# Fitting an antibody to the helices and loops of a bacterial protein

The surface this antibody covers centers on a loop between two helices, with aromatic side chains at one end and a more polar patch at the other. A second loop and the helix near the end of the chain complete the site. The target is an NAD-dependent DNA ligase adenylation domain-containing protein from Gammaproteobacteria, and the binder is an Fv, the paired variable domains of a heavy chain (HC) and a light chain (LC).

Target sequence: MPNDAGSPVELIRRRRAQMLIHSYLYYWMGVTIVSDHQWQDWANELRDLQQQHPAPVGFYDEEFKDWTGDTGMHLPRDPWVMSKAQYIQRLFEMRN

Starting antibody: VH: QITLKESGPTLVKPTQTLTLTCTFSGFSLSTDDGRFSWIRQPPGKALEWLASINVTDVKRYNPSLKSRLTVTKDTSKNQVVLTMTNMDPVDTATYYCARKHQTKIDYWGQGTLVTVSS VL: DIQMTQSPSSLSTSVGDRVTITCRASQDVADILAWYQQKPGKAPKLLIYDATYLQSGVASRFSGSGSGTDFTFTISSLQPEDVATYFCQQLSYVNKTFGQGTKLEIK

The two are predicted to dock like this:
Amino acid sequence: MPNDAGSPVELIRRRRAQMLIHSYLYYWMGVTIVSDHQWQDWANELRDLQQQHPAPVGFYDEEFKDWTGDTGMHLPRDPWVMSKAQYIQRLFEMRN
Amino acid sequence: QITLKESGPTLVKPTQTLTLTCTFSGFSLSTDDGRFSWIRQPPGKALEWLASINVTDVKRYNPSLKSRLTVTKDTSKNQVVLTMTNMDPVDTATYYCARKHQTKIDYWGQGTLVTVSS
Amino acid sequence: DIQMTQSPSSLSTSVGDRVTITCRASQDVADILAWYQQKPGKAPKLLIYDATYLQSGVASRFSGSGSGTDFTFTISSLQPEDVATYFCQQLSYVNKTFGQGTKLEIK
């Protein structure tokens, strides 16, 4: 995913994943790994990218169609999101 | 505009249960996406985070005090309530409620001193 | 459980001096760290969030730096109204632990 983030579609998919994972961590696990500054930068970039490239990208298109960058509280909590958030939390907590 | 005010007893006897209420003004708990926390400070000592509750009703507790704490939310009264069981003189402290939005606590109540004494 | 250790525990210095307070976390807290000012009888006031960002309405003489486990809070030129106790807090983990505080006085 990071290695092929050159295209707008790839960047949109990456930013959506980041919003999903870190919103789940914040709202449902009580854990914060990225700063408010970093989360907001990603959220704003996603908003701008989607305005420039409005076509579907095949990754949570419905959930992000009205994305303003204000909050991730409404984002889904499906098995993929939950699994990725829990994995990211475990990686973070294993660091010294 | 936004204010938080703690209310409850100022004197509690050992073993009793403390109930504190935080009343919010200037916004609605039903629509705010922040996290509401209880924090205490014994006289002359460090602040200690106790508990939080957010808009999705997810509750988190200080692990060392978890068995004694309950936090709940009443959106109709715009209130968050903390209950702490089996009070001891060591629990004498100023108790604050606070609002956390994302990574920062941007509003604090004025605090209420609770003394635990026979 | 994550411990936040502040240094020094107290400091006495002169108006106009540069003040430096450090905060060390027992584990990596990324940059999810805040600095607060607390005056006697008052609730804490947020000064710095996410380690380096100045809260709206806070004087520019206050700053923060660091990430991970080692953080520094600085007052570039101490003013009389800065007499207070200063606290760090990590907000990364579930238990949002505070440092023990640094009491700042003016000689």
């Amino acid at each position: 995913m990071p290695n092929d983030a050159g295209s707008p579609v790839e960047l949109i998919r990456r930013r959506r994943a980041q919003m999903l994972i870190h919103s789940y961590l914040y709202y449902w696990m009580g854990v914060t790994i990225v700063s408010d500054h970093q989360w907001q930068d990603w959220a704003n970039e996603l908003r701008d990218l989607q305005q420039q490239h409005p076509a579907p990208v095949g990754f949570y298109d419905e959930e992000f169609k009205d994305w303003t960058g204000d909050t991730g509280m409404h984002l889904p909590r499906d098995p993929w999101v939950m699994s990725k958030a829990q994995y990211i939390q475990r990686l973070f907590e294993m660091r010294n | 505009q936004i204010t938080l005010k703690e209310s409850g007893p100022t004197l509690v006897k050992p073993t009793q249960t403390l109930t504190l209420t935080c009343t919010f003004s200037g916004f609605s708990l039903s629509t705010d996406d922040g996290r509401f926390s209880w924090i205490r400070q014994p006289p002359g000592k460090a602040l200690e985070w106790l508990a939080s509750i957010n808009v999705t009703d997810v509750k988190r507790y200080n692990p060392s005090l978890k068995s004694r704490l309950t936090v709940t939310k009443d959106t109709s009264k715009n209130q968050v309530v903390l209950t702490m069981t089996n009070m001891d003189p060591v629990d004498t402290a100023t108790y604050y409620c606070a609002r956390k939005h994302q990574t920062k606590i941007d509003y604090w109540g004025q605090g209420t001193l609770v003394t635990v004494s026979s | 459980d994550i411990q936040m250790t502040q240094s020094p525990s107290s400091l006495s210095t002169s108006v106009g001096d540069r003040v430096t307070i450090t905060c060390r976390a027992s584990q990596d807290v990324a940059d999810i760290l805040a600095w607060y000012q607390q005056k006697p009888g008052k609730a804490p006031k947020l000064l710095i969030y996410d380690a380096t960002y100045l809260q709206s309405g806070v004087a520019s003489r206050f700053s923060g730096s660091g990430s991970g486990t080692d953080f520094t809070f600085t007052i570039s030129s101490l003013q009389p109204e800065d007499v207070a106790t200063y606290f760090c807090q990590q907000l990364s983990y579930v238990n949002k632990t505070f440092g023990q505080g640094t009491k700042l006085e003016i000689k």

Every structure and outcome here is a prediction, and none rests on a binding measurement. Antibody residues carry an HC or LC prefix, and unprefixed residues belong to the target. Numbering runs sequentially along each chain, not by an antibody scheme. Each mutant is made from, and compared with, the parent sequence, meaning the best design so far.

## 1. What do LC S92N and LC V94I do together?

Both sit in the CDR-L3 binding loop. LC Ser92 hydrogen-bonds to the Thr32 backbone through its own backbone and its side chain, while LC Val94 only grazes Met29, Gly30 and Val31.

Result: The calculation has no clear preference, so the parent sequence stays. LC Asn92 gains packing against Phe92 but gives up the backbone-to-backbone bond, and LC Ile94 makes no lasting contact. Gains and losses may cancel.

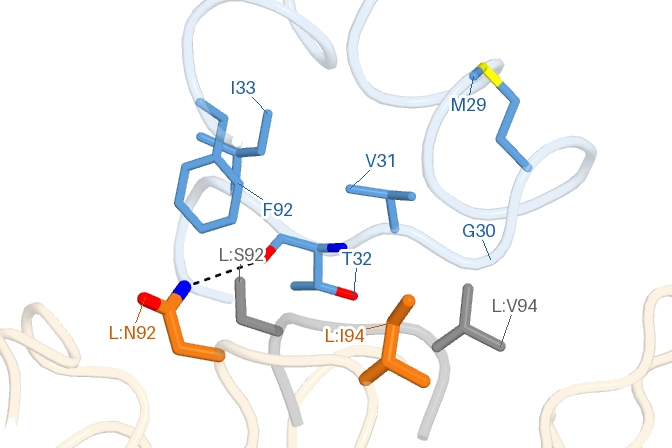
LC S92N and LC V94I, with old side chains gray, new ones orange, and target residues, including Met29, Thr32 and Phe92, blue. Each close-up shows one of several predicted models, with close polar atoms joined by dashes; the description keeps to bonds found in a majority of the models.

## 2. How does LC S92N fare alone?

This time only LC Ser92, the partner of the Thr32 backbone, changes.

Result: The mutant roughly ties in silico and is not kept. The same trade appears, with LC Asn92 meeting Phe92 as LC Ala30 loses it. The replacement at LC position 94 evidently made little difference.

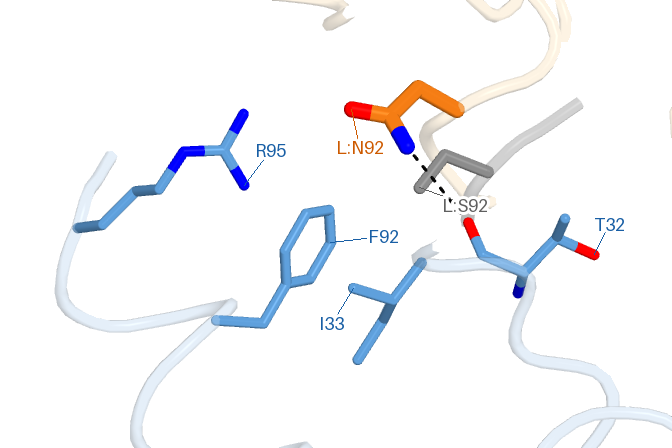
LC S92N beside Thr32, Ile33, Phe92 and Arg95.

## 3. What happens with HC T56F?

In CDR-H2, the small HC Thr56 rests against Trp28 and Met73.

Result: The replacement is strongly favored by the calculation and joins the parent sequence. HC Phe56 keeps both contacts and also reaches Tyr27, so its ring probably buries more of this hydrophobic patch. Elsewhere, HC Gln102 gains a hydrogen bond to Asp36, and LC Asp50 no longer holds its negative charge close to that of Asp36.

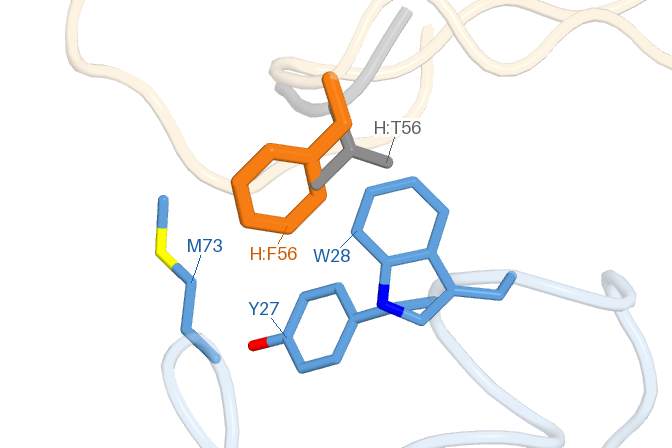
HC T56F with Tyr27, Trp28 and Met73.

## 4. What is the effect of HC D33W?

HC Asp33, in CDR-H1, lies against Met73 in the same patch.

Result: This mutant underperforms in silico and is dropped. HC Trp33 finds no stable partner, and HC Arg60 loses its bond to the Met29 backbone. The indole may be too large to settle where aspartate sat.

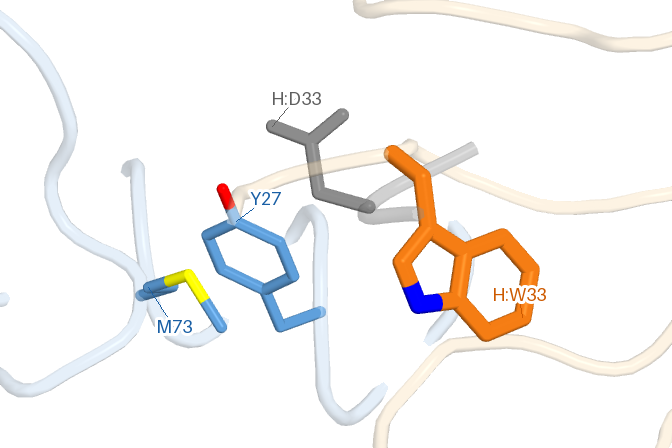
HC D33W near Tyr27 and Met73.

## 5. How do HC R60G, LC I32E and LC Y53F combine?

HC Arg60 (CDR-H2) bonds to the backbones of Trp28 and Met29 and leans on Met29. LC Ile32 (CDR-L1) covers Thr32, Val34 and Ser35, and LC Tyr53 (CDR-L2) touches His37.

Result: The combination is heavily disfavored by the calculation and is discarded. HC Gly60 loses hold of the target, LC Glu32 bonds to the Ser35 backbone but leaves Val34, and LC Phe53 still meets His37. Removing one side chain and putting charge on a hydrophobic contact are both plausible costs, though their effects cannot be separated.

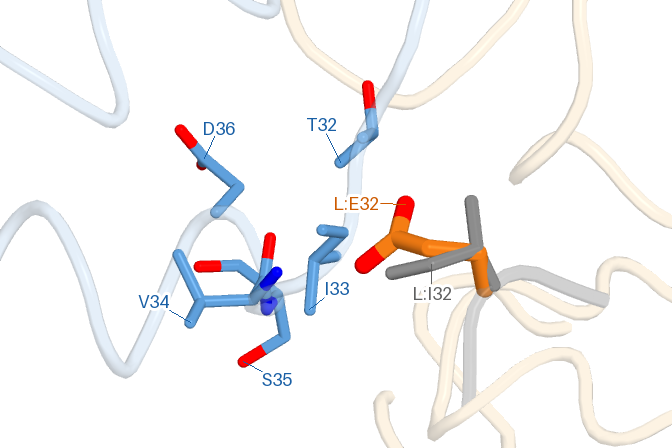
LC I32E along the target stretch from Thr32 to Asp36.

## 6. What does LC S92N do in the current parent sequence?

LC Ser92 still bonds to the Thr32 backbone, but the antibody now carries HC Phe56.

Result: Here the replacement underperforms by a wide margin in silico and is rejected. Its local trade is the same as before, so that alone cannot explain the drop. Shifts around Asp36 may contribute: the bond from HC Gln102 disappears and the charge of LC Asp50 comes close again. A replacement that is neutral in one background can be costly in another.

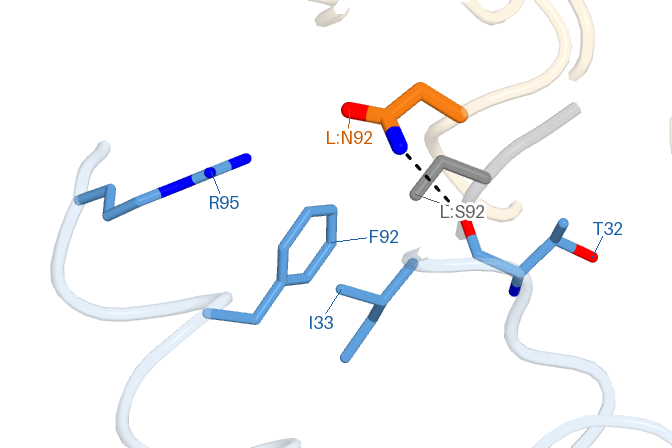
LC S92N with Thr32, Ile33, Phe92 and Arg95.

## 7. How does the interface respond to LC I32F?

A ring replaces the branched LC Ile32, which lies over Thr32, Val34 and Ser35.

Result: The calculation strongly disfavors it, and isoleucine stays. The mutant cannot be placed reliably on the target, leaving no contacts to interpret. One possibility is that the space is too tight for phenylalanine.

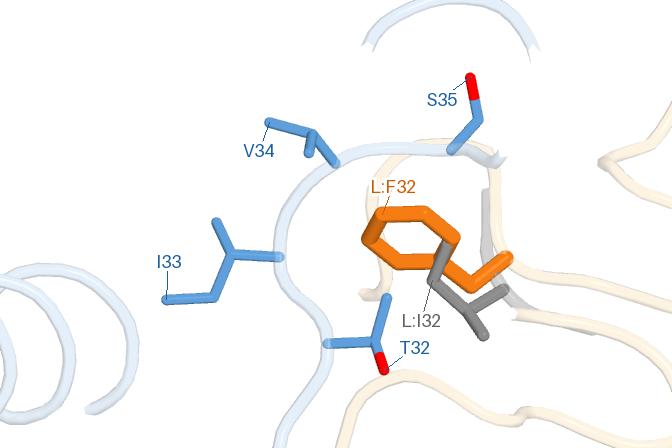
LC I32F with Thr32, Ile33, Val34 and Ser35.

## 8. What comes of HC F56P, LC D31E and LC V94K?

HC Phe56 spans Tyr27, Trp28 and Met73. LC Asp31 (CDR-L1) merely brushes Ser35, as LC Val94 does Met29 through Val31.

Result: The trio underperforms in silico and is not carried forward. LC Glu31 now packs against Ser35 and LC Lys94 against Val31, but HC Pro56 falls short of Tyr27. Losing the ring may outweigh those additions.

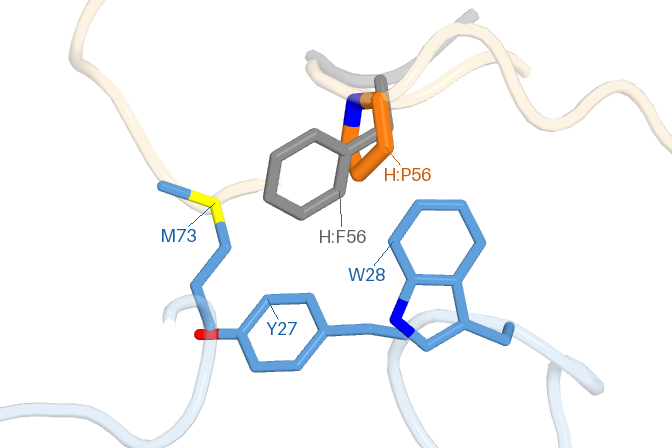
HC F56P with Tyr27, Trp28 and Met73.

## 9. What do HC Q102R, LC Y53S and LC N95H change?

HC Gln102, in CDR-H3, touches and hydrogen-bonds to Asp36, while its backbone bonds to Tyr26. LC Tyr53 rests on His37, and LC Asn95 (CDR-L3) has no consistent target contact.

Result: This mutant outperforms the parent sequence in silico and takes its place. HC Arg102 keeps the Tyr26 bond, forms a salt bridge with Asp36, lies against Trp39, and hydrogen-bonds to Gln40 and the Asp70 backbone. LC Ser53 bonds to His37, while LC His95 remains uninvolved. A long cation suits this acidic region and is the likeliest contributor, although no mutant isolates it.

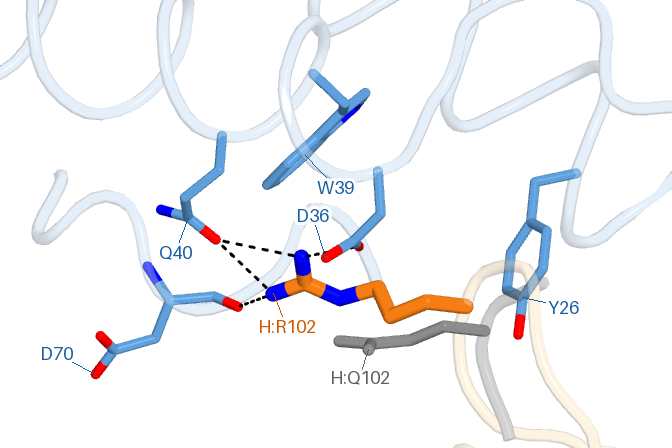
HC Q102R among Tyr26, Asp36, Trp39, Gln40 and Asp70.

## 10. Where do HC R60F and HC K100R lead?

HC Arg60 now bonds only to the Trp28 backbone. HC Lys100, in CDR-H3, hardly reaches Tyr26 and Thr32.

Result: The pair is favored by the calculation, and both enter the parent sequence. HC Phe60 spreads over Trp28, Met29 and Gly30, and HC Arg100 hydrogen-bonds to Thr32. The gain could come from wider hydrophobic coverage, the new polar contact or both.

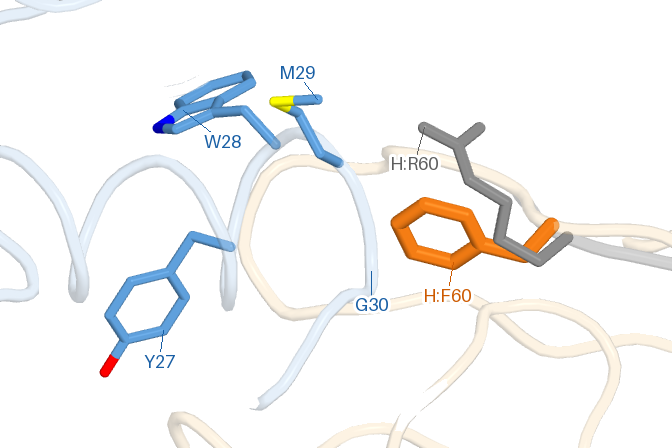
HC R60F beside Tyr27, Trp28, Met29 and Gly30.

## 11. How do HC F56I and HC R102S compare with the parent sequence?

HC Phe56 covers Tyr27, Trp28 and Met73, while the HC Arg102 side chain engages Asp36, Trp39, Gln40 and Asp70.

Result: The calculation disfavors the mutant, so neither replacement stays. HC Ile56 misses Met73. HC Ser102 still bonds to Tyr26 and Asp36 but loses the salt bridge and the more distant partners. Shorter reach at either position could be responsible.

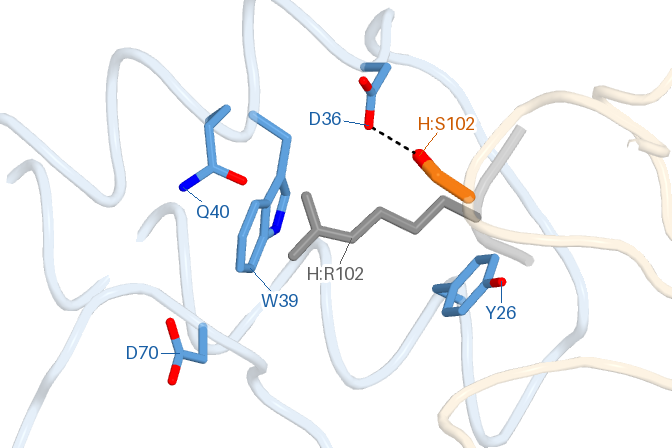
HC R102S with Tyr26, Asp36, Trp39, Gln40 and Asp70.

## 12. What follows from LC D31Q and LC Y93L?

LC Asp31 skims Ser35, and LC Tyr93, in CDR-L3, sits against Phe92 and Glu93.

Result: Performance in silico is about level, and the parent sequence is retained. LC Gln31 remains marginal, while LC Leu93 keeps Phe92 and lets go of Glu93, suggesting that the latter contact matters little.

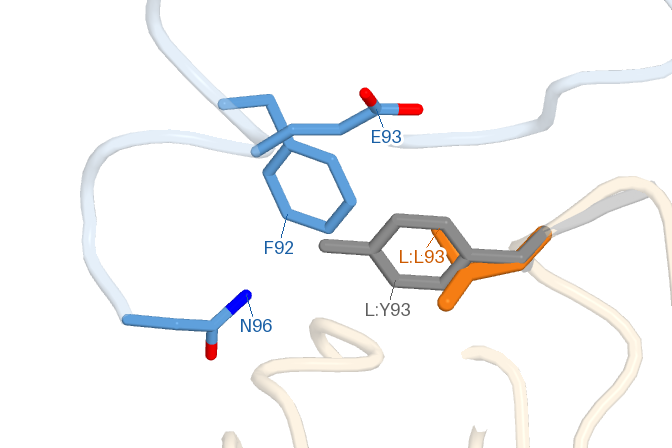
LC Y93L near Phe92, Glu93 and Asn96.

## 13. What happens with HC T103Q and LC D50Q?

HC Thr103 (CDR-H3) touches Asp36. LC Asp50 (CDR-L2) packs against Ser35 and hydrogen-bonds to the Asp36 backbone.

Result: Sharply disfavored by the calculation, this pair is dropped. HC Gln103 adds contact with Thr32, while LC Gln50 touches Asp36 but loses both Ser35 and the backbone bond. Removing an acid near Asp36 looks attractive, yet that bond, or the compactness of the original residues, may be worth more.

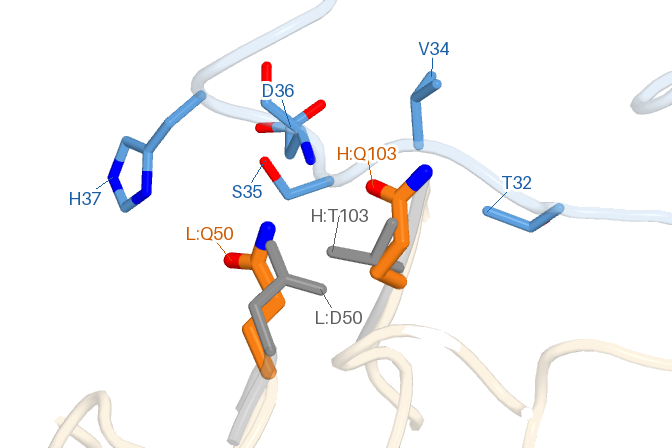
HC T103Q and LC D50Q with Thr32, Ser35, Asp36 and His37.

## 14. What is the effect of LC D28M?

LC Asp28, in CDR-L1, forms a salt bridge with Arg95 and bonds through its backbone to Asn96.

Result: The mutant is neither favored nor disfavored, and aspartate stays. LC Met28 keeps the backbone bond and packs against both residues. A salt bridge at the target's tail is probably exposed to water, so packing may be a fair exchange.

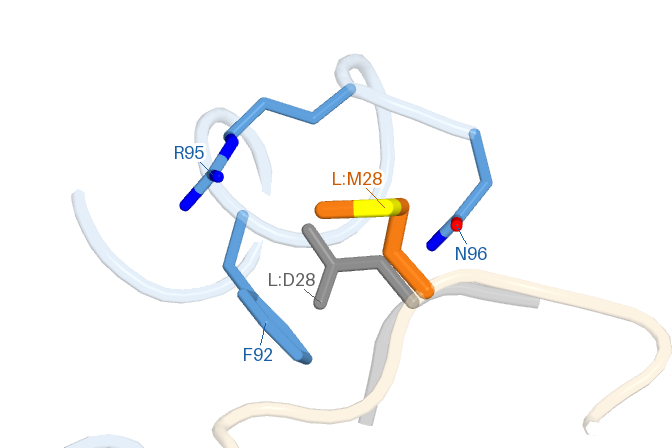
LC D28M with Phe92, Arg95 and Asn96.

## 15. How do HC R35F and LC A30S fare?

HC Arg35 (CDR-H1) leans on Tyr26 and bonds to its backbone. LC Ala30 (CDR-L1) touches Phe92.

Result: The parent sequence and mutant come out about even in silico, so nothing is adopted. Both packing contacts survive. HC Phe35 loses the hydrogen bond while LC Ser30 gains one to the Ile33 backbone, which may balance it.

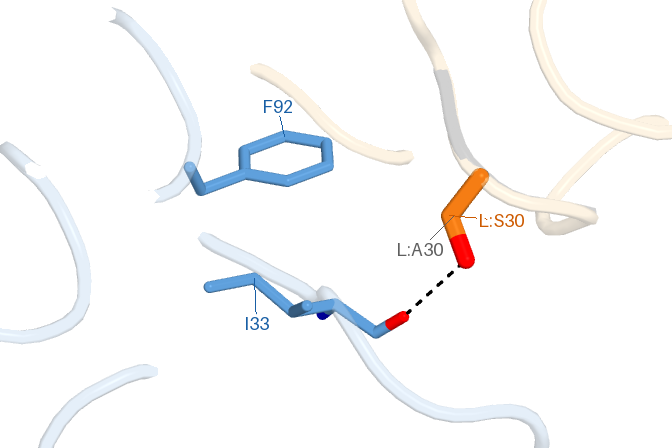
LC A30S beside Ile33 and Phe92.

## 16. What do HC R102L, LC A30W and LC I32W do together?

HC Arg102 holds the network around Asp36, LC Ala30 meets Phe92, and LC Ile32 lies along Thr32 through Ser35.

Result: The mutant underperforms severely in silico and is discarded. No trustworthy model of the complex emerges, so contacts cannot explain why. Leucine cannot form the salt bridge, and tryptophan at LC position 32 may repeat the trouble seen with phenylalanine.

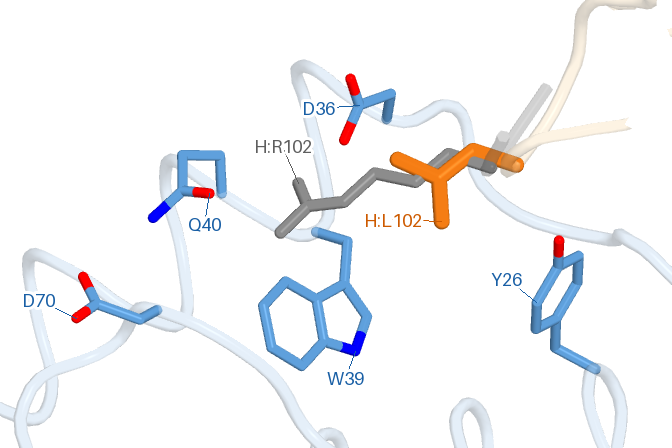
HC R102L with Tyr26, Asp36, Trp39, Gln40 and Asp70.

## What this target wants from a binder

The best design is mutant 10, which far outperforms the starting antibody in silico and has a confidently modelled interface. It carries HC T56F, HC R60F, HC K100R, HC Q102R, LC Y53S and LC N95H.

Final sequence: VH: QITLKESGPTLVKPTQTLTLTCTFSGFSLSTDDGRFSWIRQPPGKALEWLASINVFDVKFYNPSLKSRLTVTKDTSKNQVVLTMTNMDPVDTATYYCARRHRTKIDYWGQGTLVTVSS VL: DIQMTQSPSSLSTSVGDRVTITCRASQDVADILAWYQQKPGKAPKLLIYDATSLQSGVASRFSGSGSGTDFTFTISSLQPEDVATYFCQQLSYVHKTFGQGTKLEIK

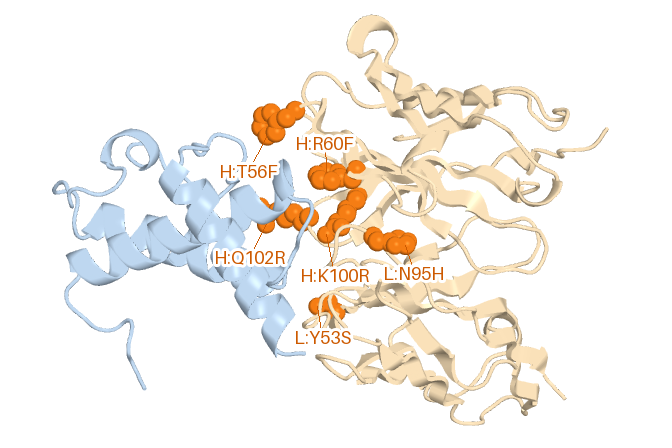
The final complex, with the target pale blue, the antibody pale orange and the side chains that differ from the start as orange spheres.

The predictions favor aromatic cover for the patch formed by Tyr27, Trp28, Met29 and Met73. HC Phe56 has the clearest support, since it was introduced alone. HC Phe60 extends that cover, but shares its credit with HC Arg100, which bonds to Thr32. Around Asp36, the favored designs offer a long, positive side chain, HC Arg102, which also arrived with other replacements.

Along the central loop and its junction with Asp36, the predictions favor keeping compact residues: aliphatic LC Ile32, LC Ser92 with its bonds to the target backbone, and the pair LC Asp50 and HC Thr103. Positions facing the target's tail, LC 28, 30 and 93, appear to tolerate modest changes.

They argue against rings at LC position 32, tryptophan at HC position 33, and combinations that shorten HC positions 56, 60 or 102. They also suggest rechecking a seemingly harmless replacement, such as LC S92N, whenever the parent sequence changes.